Side-chain changes in an antibody Fv designed against a Bacillales peptidase A2 protein

The target is a peptidase A2 domain-containing protein from Bacillales.

Target sequence: MDIHYDGNLLTVELTVQYRSQSMKISDVIVDTGSSHTVFSPDVLEKIGVTYENGDPVYEAYGIGGTVPFYTKILDEIIIDSLRLERVEVDVGMLPKSHQGLLGLDILQANGFVVDLDKLELRLPESIS

Starting Fv, numbered sequentially along each chain: VH: QVQLVQSGAEVKKPGSSVKVSCKASGYSFKDDSIHWVRQAPGQGLEWMGEIHPLIGLTDYNQRFKGRVTITADESTSTAYMELSSLRSEDTAVYYCARVPVLEESIGQIWGQGTLVTVSS VL: DIVMTQTPLSLSVTPGQPASISCRSSQSLVSDEGDNMLHWYLQKPGQSPQLLIYEASNLESGVPDRFSGSGSGTDFTLKISRVEAEDVGVYYCMQVFTPPKTFGQGTKLEIK

Predicted structure:
């Protein structure tokens, strides 16, 4: 899939599904410096993702104090040709109205290649 | 003008509840945390809890053992703090405060305070 | 709960002289990112608290530069280089490292 580069950040578009609803999320940062995949609450609310009692909660440190985020299991994430089922993601506020961060929990775990020459995010070819 | 305007003073009997409102104007409510802090007469400051309206999360000081409930209505940009099973030691000025979450957010802003008096 | 201890609890200062207020926490307030999660507030008589210093050493917008904060870990200091009449009130440190967020007892500043 194509990576969009604005001179500062690398972004992609992906599809998420929760229960009976799905949507495309644009402006998802390809972030090899993050161990977690995170989506903005604004974005996921559109497909019915909200905090529910019992969801795990974590706190990070932001300007002036702690910033909470919660963990949700999405039914699917579709990235290019890859369909991931029952995917654990974090939900929390992102700077500059970015819609998501695609972290190493997905990138490394599935062997994605970030090709900065071609500006592509792709799966490695299978050799059988 | 970014402001937090709180509801007026209240006199309550022991065992009742009070709900204090905190209305924000002049900015987007979703980008902040809203904290509640109280101050008994002649005493210091006590953090009661916070809400993050965009995320929908609350965090409470367990000292209140479920007597405090913090909510927000994004459509009216109003946060609420309800304290139940009131006691005389709950007599205090109750403040709400907007605390920025992101660097592009406006700085901290405090409401004017709401005196709640609990007497028999 | 993290206990915040301020010293002194009261001080009286001649206008134009410096003032120093100490705050000690019962455990380290250093975040995983290396930030000191401590704020300083001033509550002037009859007013709501106002933020002076965030994360130990950063001056809030609109606060005079005669205020400064320093320290790390468990020991923190607020300094006023030249006290003015408008500086009267009660100063609080507050830890924002872990819930419940807690304040020091306050330091009352008066003018001699």
């Amino acid at each position: 899939m194509d990576i969009h580069y604005d001179g500062n950040l690398l972004t992609v578009e992906l599809t998420v599904q929760y229960r009976s609803q799905s949507m495309k999320i644009s402006d998802v940062i390809v972030d090899t410096g993050s161990s977690h995949t995170v989506f903005s609450p604004d974005v996921l609310e559109k497909i019915g993702v909200t905090y529910e009692n019992g969801d795990p909660v974590y706190e990070a440190y932001g300007i002036g104090g702690t910033v909470p985020f919660y963990t949700k299991i999405l039914d699917e994430i579709i990235i290019d040709s890859l369909r991931l089922e029952r995917v654990e993601v974090d939900v929390g506020m992102l700077p500059k109205s970015h819609q998501g961060l695609l972290g190493l929990d997905i990138l490394q775990a599935n062997g994605f290649v970030v090709d900065l020459d071609k500006l592509e995010l792709r799966l490695p070819e299978s050799i059988s | 003008q970014v402001q937090l305007v709180q509801s007026g003073a209240e006199v309550k009997k022991p065992g009742s509840s009070v709900k204090v409102s905190c209305k924000a104007s002049g900015y987007s409510f979703k980008d902040d945390s809203i904290h509640w802090v109280r101050q008994a007469p002649g005493q210091g400051l006590e953090w009661m809890g916070e809400i993050h309206p965009l995320i929908g999360l609350t965090d409470y000081n367990q000292r209140f053992k479920g007597r405090v409930t913090i909510t927000a209505d994004e459509s009216t940009s109003t946060a609420y703090m309800e304290l139940s099973s009131l006691r005389s030691e709950d007599t205090a000025v109750y403040y709400c405060a907007r605390v920025p979450v992101l660097e592009e957010s406006i700085g901290q802003i405090w409401g004017q305070g709401t005196l709640v008096t609990v007497s028999s | 709960d993290i206990v915040m201890t301020q010293t002194p609890l009261s001080l009286s200062v001649t206008p134009g002289q410096p003032a120093s207020i100490s705050c000690r926490s019962s455990q380290s307030l250093v975040s995983d990112e290396g930030d000191n999660m401590l704020h300083w507030y001033l509550q002037k008589p009859g007013q709501s608290p106002q933020l002076l210093i965030y994360e130990a050493s950063n001056l809030e917008s609109g606060v005079p530069d005669r205020f400064s904060g320093s320290g790390s870990g468990t020991d923190f200091t607020l300094k006023i280089s030249r006290v003015e009449a408008e500086d009267v009130g009660v100063y609080y440190c507050m830890q924002v490292f872990t819930p419940p967020k807690t304040f020091g007892q306050g330091t009352k500043l008066e003018i001699k």

All structures and effects on binding here are computed, reflecting how a prediction model judges the interface, and none is measured.

The first variant is VH I55G + VL M37I. VH I55, in CDR-H2, rests against target P68 and Y70, while VL M37, in CDR-L1, touches target Y61 and G65. Predicted binding is far weaker, so the starting Fv remains the working design. The variant cannot be placed reliably on the target. Glycine removes a hydrophobic side chain and may loosen the loop, but the branched isoleucine in VL could also be responsible.

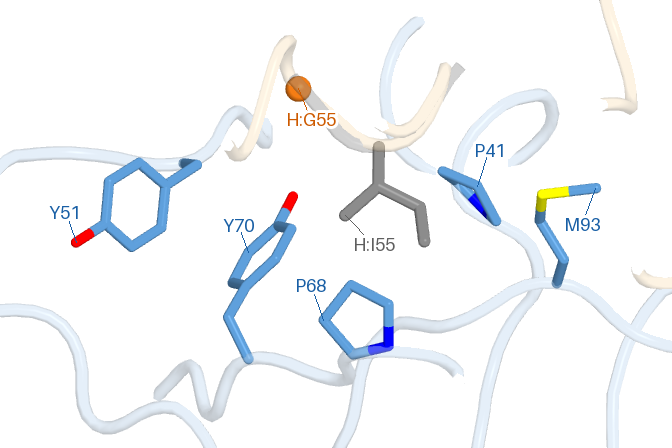
VH I55G near target P41, Y51, P68, Y70 and M93, with the old side chain gray, the new residue orange and target residues blue. In every panel, a dashed line is a polar contact in that particular model; the text goes by what most predictions agree on, which may be fewer bonds.

Next comes VH I55V + VL F97W. The first change shortens the side chain facing target P68 and Y70. The second replaces a CDR-L3 residue that lies against target Y61 and hydrogen-bonds to it through its own backbone. Computed binding is about level, and neither change is kept. VH V55 retains both partners and adds target Y51 and V57, which VH L57 gives up. VL W97 still meets target Y61 but lacks the hydrogen bond. The contacts seem to be redistributed with little net gain.

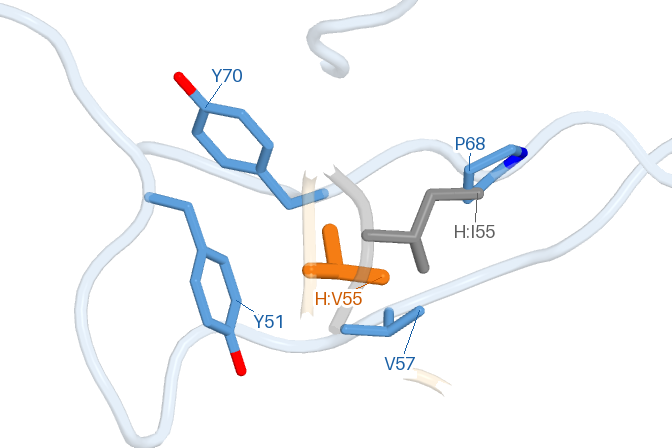
VH I55V among target Y51, V57, P68 and Y70, with the old binder overlaid on the new pose.

In VH D32Y + VH V101I, the CDR-H1 aspartate being replaced has no consistent target partner, and the CDR-H3 valine touches target V67 and M93. The predicted effect is negative, and the pair is dropped. No dependable structure emerges to explain it. Both side chains grow, so crowding is possible at either site.

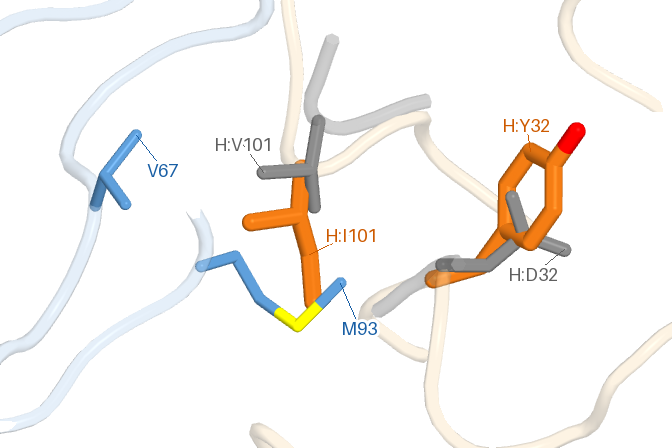
VH D32Y + VH V101I, shown with target V67 and M93.

VH L54W alters a CDR-H2 leucine that contacts target P41 and M93. Predicted affinity is higher, and this variant becomes the working design. The tryptophan keeps those partners and also reaches target P68, Y70 and G92. Nearby, VH D31 takes over from VH V101 on target M93, and VH I55 from VH L57 on target Y51. The broad indole ring probably covers this largely nonpolar patch more fully than leucine can, since prolines, a tyrosine and a methionine all offer good surfaces for an aromatic face.

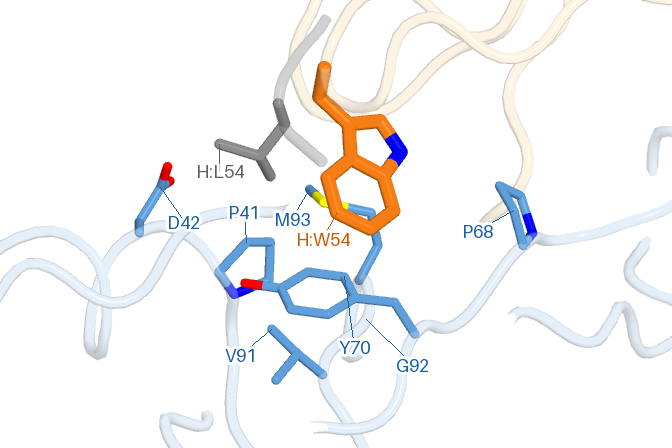
VH L54W with target P41, D42, P68, Y70, V91, G92 and M93.

VH E103V removes a charge from CDR-H3, where the glutamate leans on target I63. Predicted binding is essentially unchanged, so the glutamate stays. Valine touches the same isoleucine. The carbon portion of glutamate may already supply what this contact needs, leaving little for a hydrophobic replacement to add.

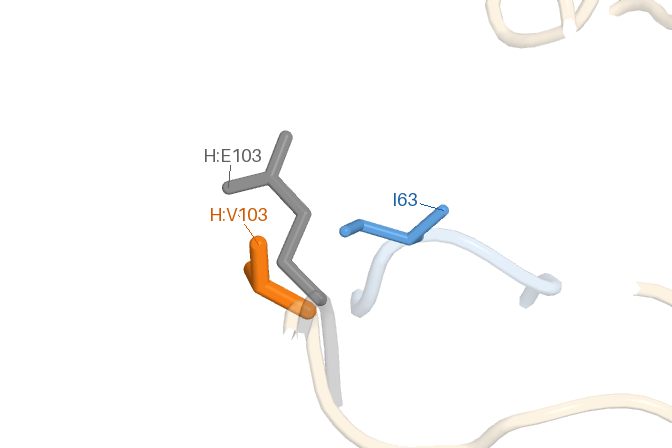
VH E103V beside target I63.

VH E50Y puts a ring at a CDR-H2 position that only grazes target T66. Computed binding goes down, and the change is set aside. The tyrosine lies against target E59 and hydrogen-bonds to it, but VH V99 loses target G64 and VL M37 loses target G65. The bulky ring may disturb how this glycine-rich target loop sits between VH and VL. A new hydrogen bond has to be weighed against packing lost elsewhere.

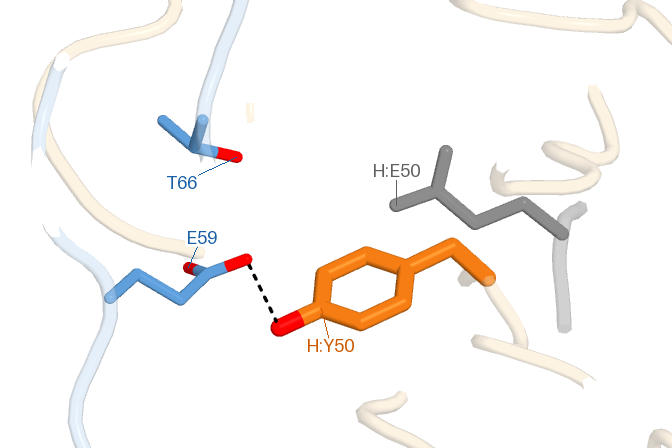
VH E50Y with target E59 and T66.

VH W54Y exchanges one aromatic for another at the position covering target P41, P68, Y70, G92 and M93. The change is predicted to be severely damaging, and tryptophan is retained. There is no trustworthy bound model to inspect. Tyrosine is smaller and may bring its hydroxyl into a nonpolar spot that accommodates both leucine and tryptophan. An aromatic ring alone appears insufficient.

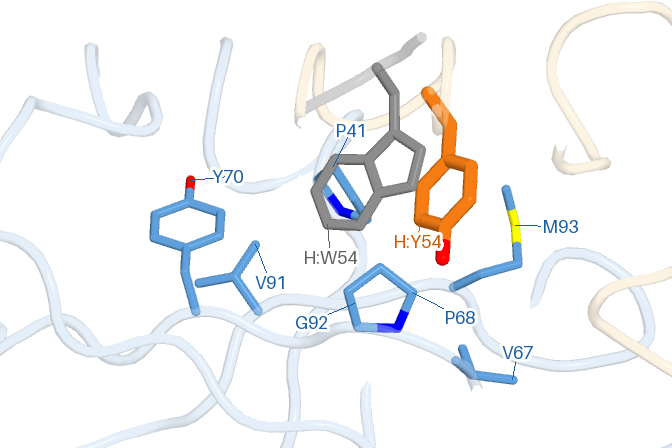
VH W54Y with target P41, V67, P68, Y70, V91, G92 and M93.

VL F97V trims the residue that meets target Y61 through both packing and a backbone hydrogen bond. It is predicted to be tolerated, with no clear gain, and phenylalanine stays. Valine preserves both interactions. Because the hydrogen bond uses the binder's main chain, it needs no ring. With the earlier tryptophan variant, this suggests that the position accepts hydrophobic side chains of quite different sizes.

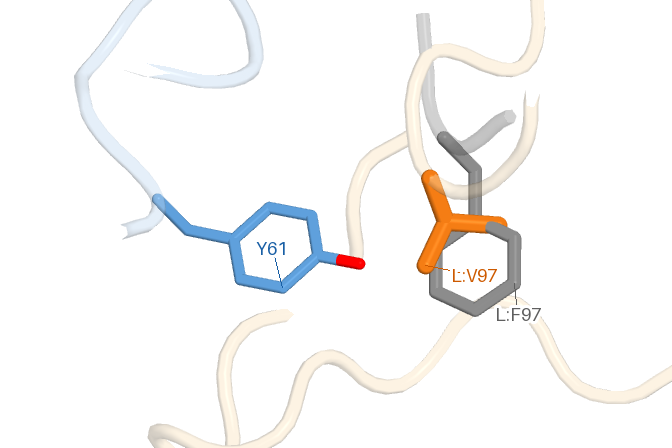
VL F97V beside target Y61.

VH W54S + VL M37W takes the tryptophan off the patch around target P41 and Y70 and introduces one where methionine touches target Y61 and G65. Predicted affinity is much lower, and the working design stands. The model finds no convincing way to seat the variant. Small, polar serine is unlikely to replace the indole's packing, although the added bulk in VL may carry its own cost, and the two effects cannot be separated.

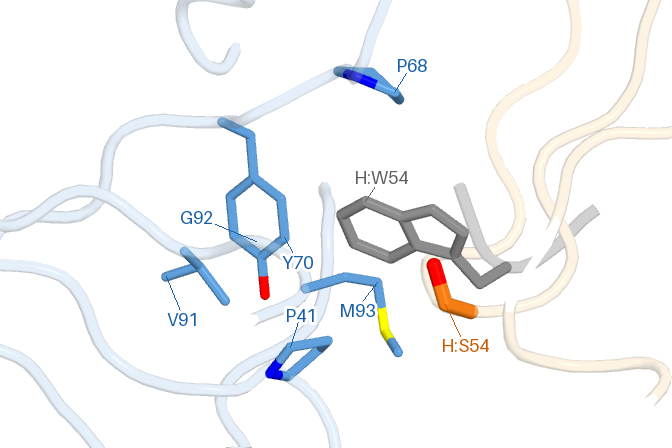
VH W54S with target P41, P68, Y70, V91, G92 and M93.

VH L57D replaces the CDR-H2 leucine that rests on target V57. Computed binding goes down sharply, so leucine is kept. The resulting complex is too uncertain for its contacts to be read. A likely explanation is that a carboxylate gives up water next to a valine and gets little in return. Nearby target E59 may also repel it.

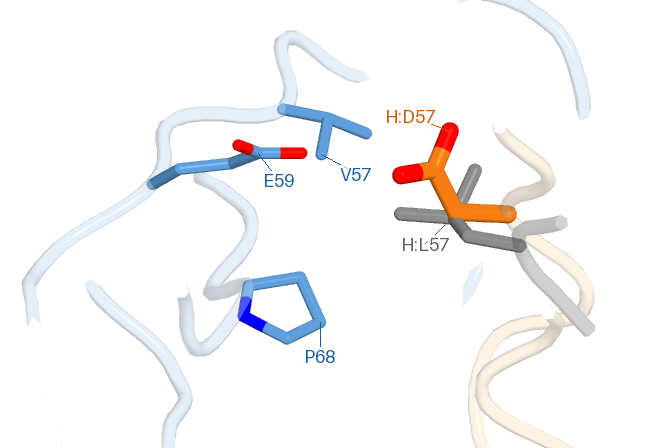
VH L57D with target V57, E59 and P68.

VH D31M concerns a CDR-H1 aspartate in contact with target M93. The predicted effect is neutral, and the change is not adopted. Methionine touches target D42 as well as M93, and VH V101 regains target M93. Extra packing and the removal of a negative charge near target D42 might be expected to help, so the contacts do not explain this result.

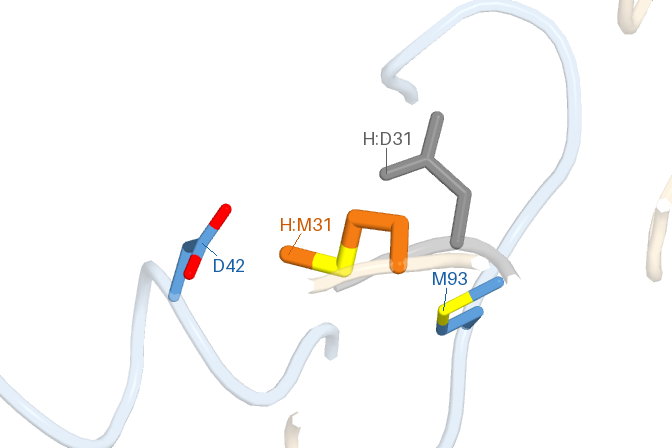
VH D31M with target D42 and M93.

VH I55V now appears alone, in a working design where the isoleucine touches target Y51 and Y70. Predicted affinity holds about steady, and isoleucine remains. Valine reaches both tyrosines, and VH L57 picks up target Y51. A slightly smaller branched hydrophobic residue seems to do the same job.

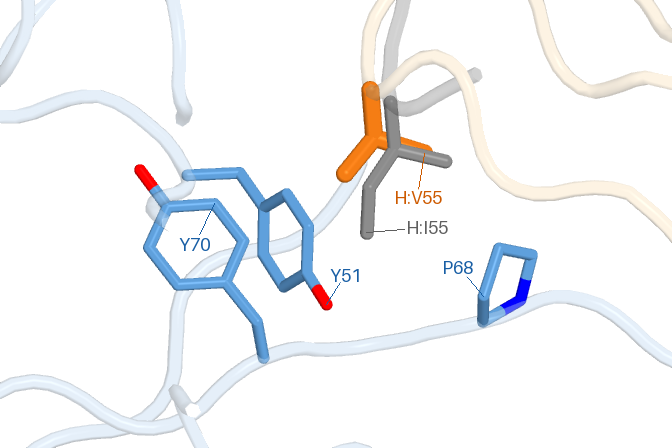
VH I55V with target Y51, P68 and Y70.

VH L102F + VL K101D changes both CDR3 loops. The leucine lies against target M93 and L94, while the lysine just brushes target G64 and G65. Predicted binding is stronger, and both changes enter the working design. VH F102 spans target M93, L94 and P95, whereas VL D101 makes no lasting target contact. Elsewhere, VH H52 gains target V67 and VH L57 gains target Y51, though VL M37 loses target G65 and VH D31 sits near the like-charged target D42. The phenyl ring may cover its nonpolar stretch more fully, and the charge reversal may shift the loops indirectly. Neither change is tested alone, so the credit belongs to the pair.

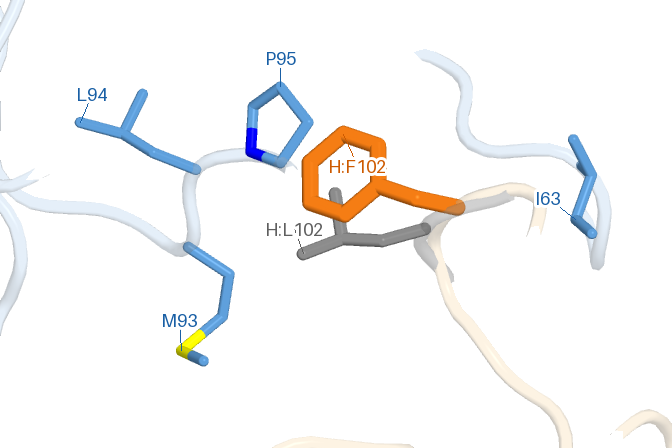
VH L102F with target I63, M93, L94 and P95.

VH K30Y + VH I55M replaces a CDR-H1 lysine that forms salt bridges with target D42 and E45, along with the isoleucine now touching target Y51, P68 and Y70. The predicted effect is strongly negative, and neither change is carried forward. VH Y30 offers a hydrogen bond to target E45 in place of the salt bridges. VH M55 keeps the isoleucine's partners, while VH H52 loses target V67 and VH L57 trades target V57 for P68. Lost charge pairing with the acidic helix is a plausible cause, but the longer, more flexible methionine may also unsettle CDR-H2.

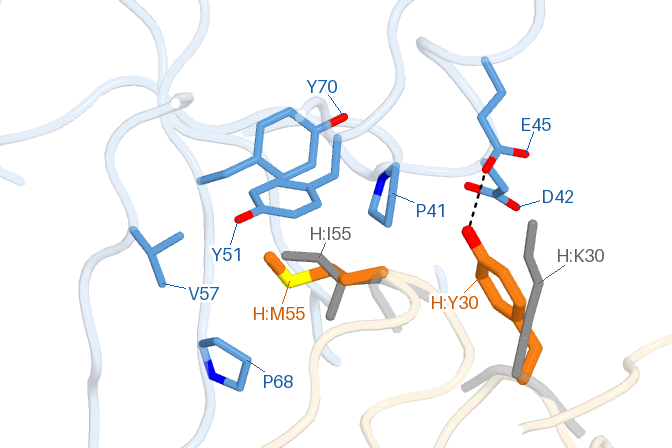
VH K30Y + VH I55M with target P41, D42, E45, Y51, V57, P68 and Y70.

The best design overall carries VH L54W + VH L102F + VL K101D. Its predicted binding is far stronger than that of the starting Fv, and its interface is modelled with confidence.

Final sequence: VH: QVQLVQSGAEVKKPGSSVKVSCKASGYSFKDDSIHWVRQAPGQGLEWMGEIHPWIGLTDYNQRFKGRVTITADESTSTAYMELSSLRSEDTAVYYCARVPVFEESIGQIWGQGTLVTVSS VL: DIVMTQTPLSLSVTPGQPASISCRSSQSLVSDEGDNMLHWYLQKPGQSPQLLIYEASNLESGVPDRFSGSGSGTDFTLKISRVEAEDVGVYYCMQVFTPPDTFGQGTKLEIK

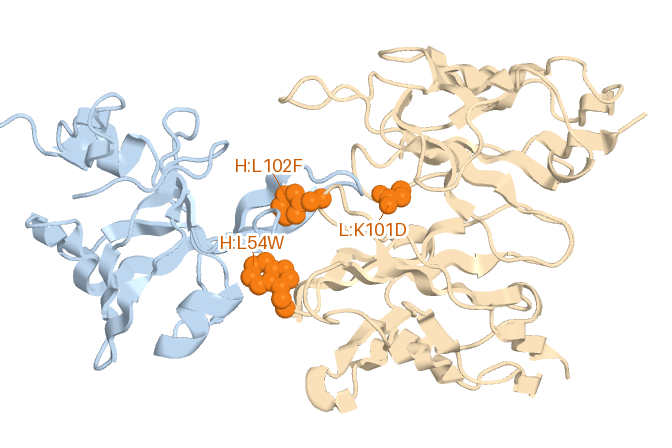
The whole final complex, with the target pale blue, the binder pale orange and side chains that differ from the start as orange spheres.

Against this target, the predictions favor broad hydrophobic contact from VH. The clearest preference is tryptophan at VH 54, covering target P41, P68, Y70, G92 and M93. Beside it they favor isoleucine or valine at VH 55 and leucine at VH 57, around target Y51 and V57. Phenylalanine at VH 102, over target M93 to P95, is favored in combination with aspartate at VL 101. Lysine at VH 30, facing target D42 and E45, appears worth preserving, although that evidence comes from a paired change. CDR-H3 and the VL loops hold the target segment from Y61 to G65, where VL 97 accepts small or large hydrophobic residues.

The predictions disfavor tyrosine at VH 54 or VH 50 and aspartate at VH 57. Paired changes also suggest caution with serine at VH 54, glycine or methionine at VH 55, larger residues at VH 32 and VH 101, and replacement of VL M37. Added hydrophobicity at VH 31 or VH 103 brings no predicted gain, so nonpolar bulk is best placed where the target offers a matching surface.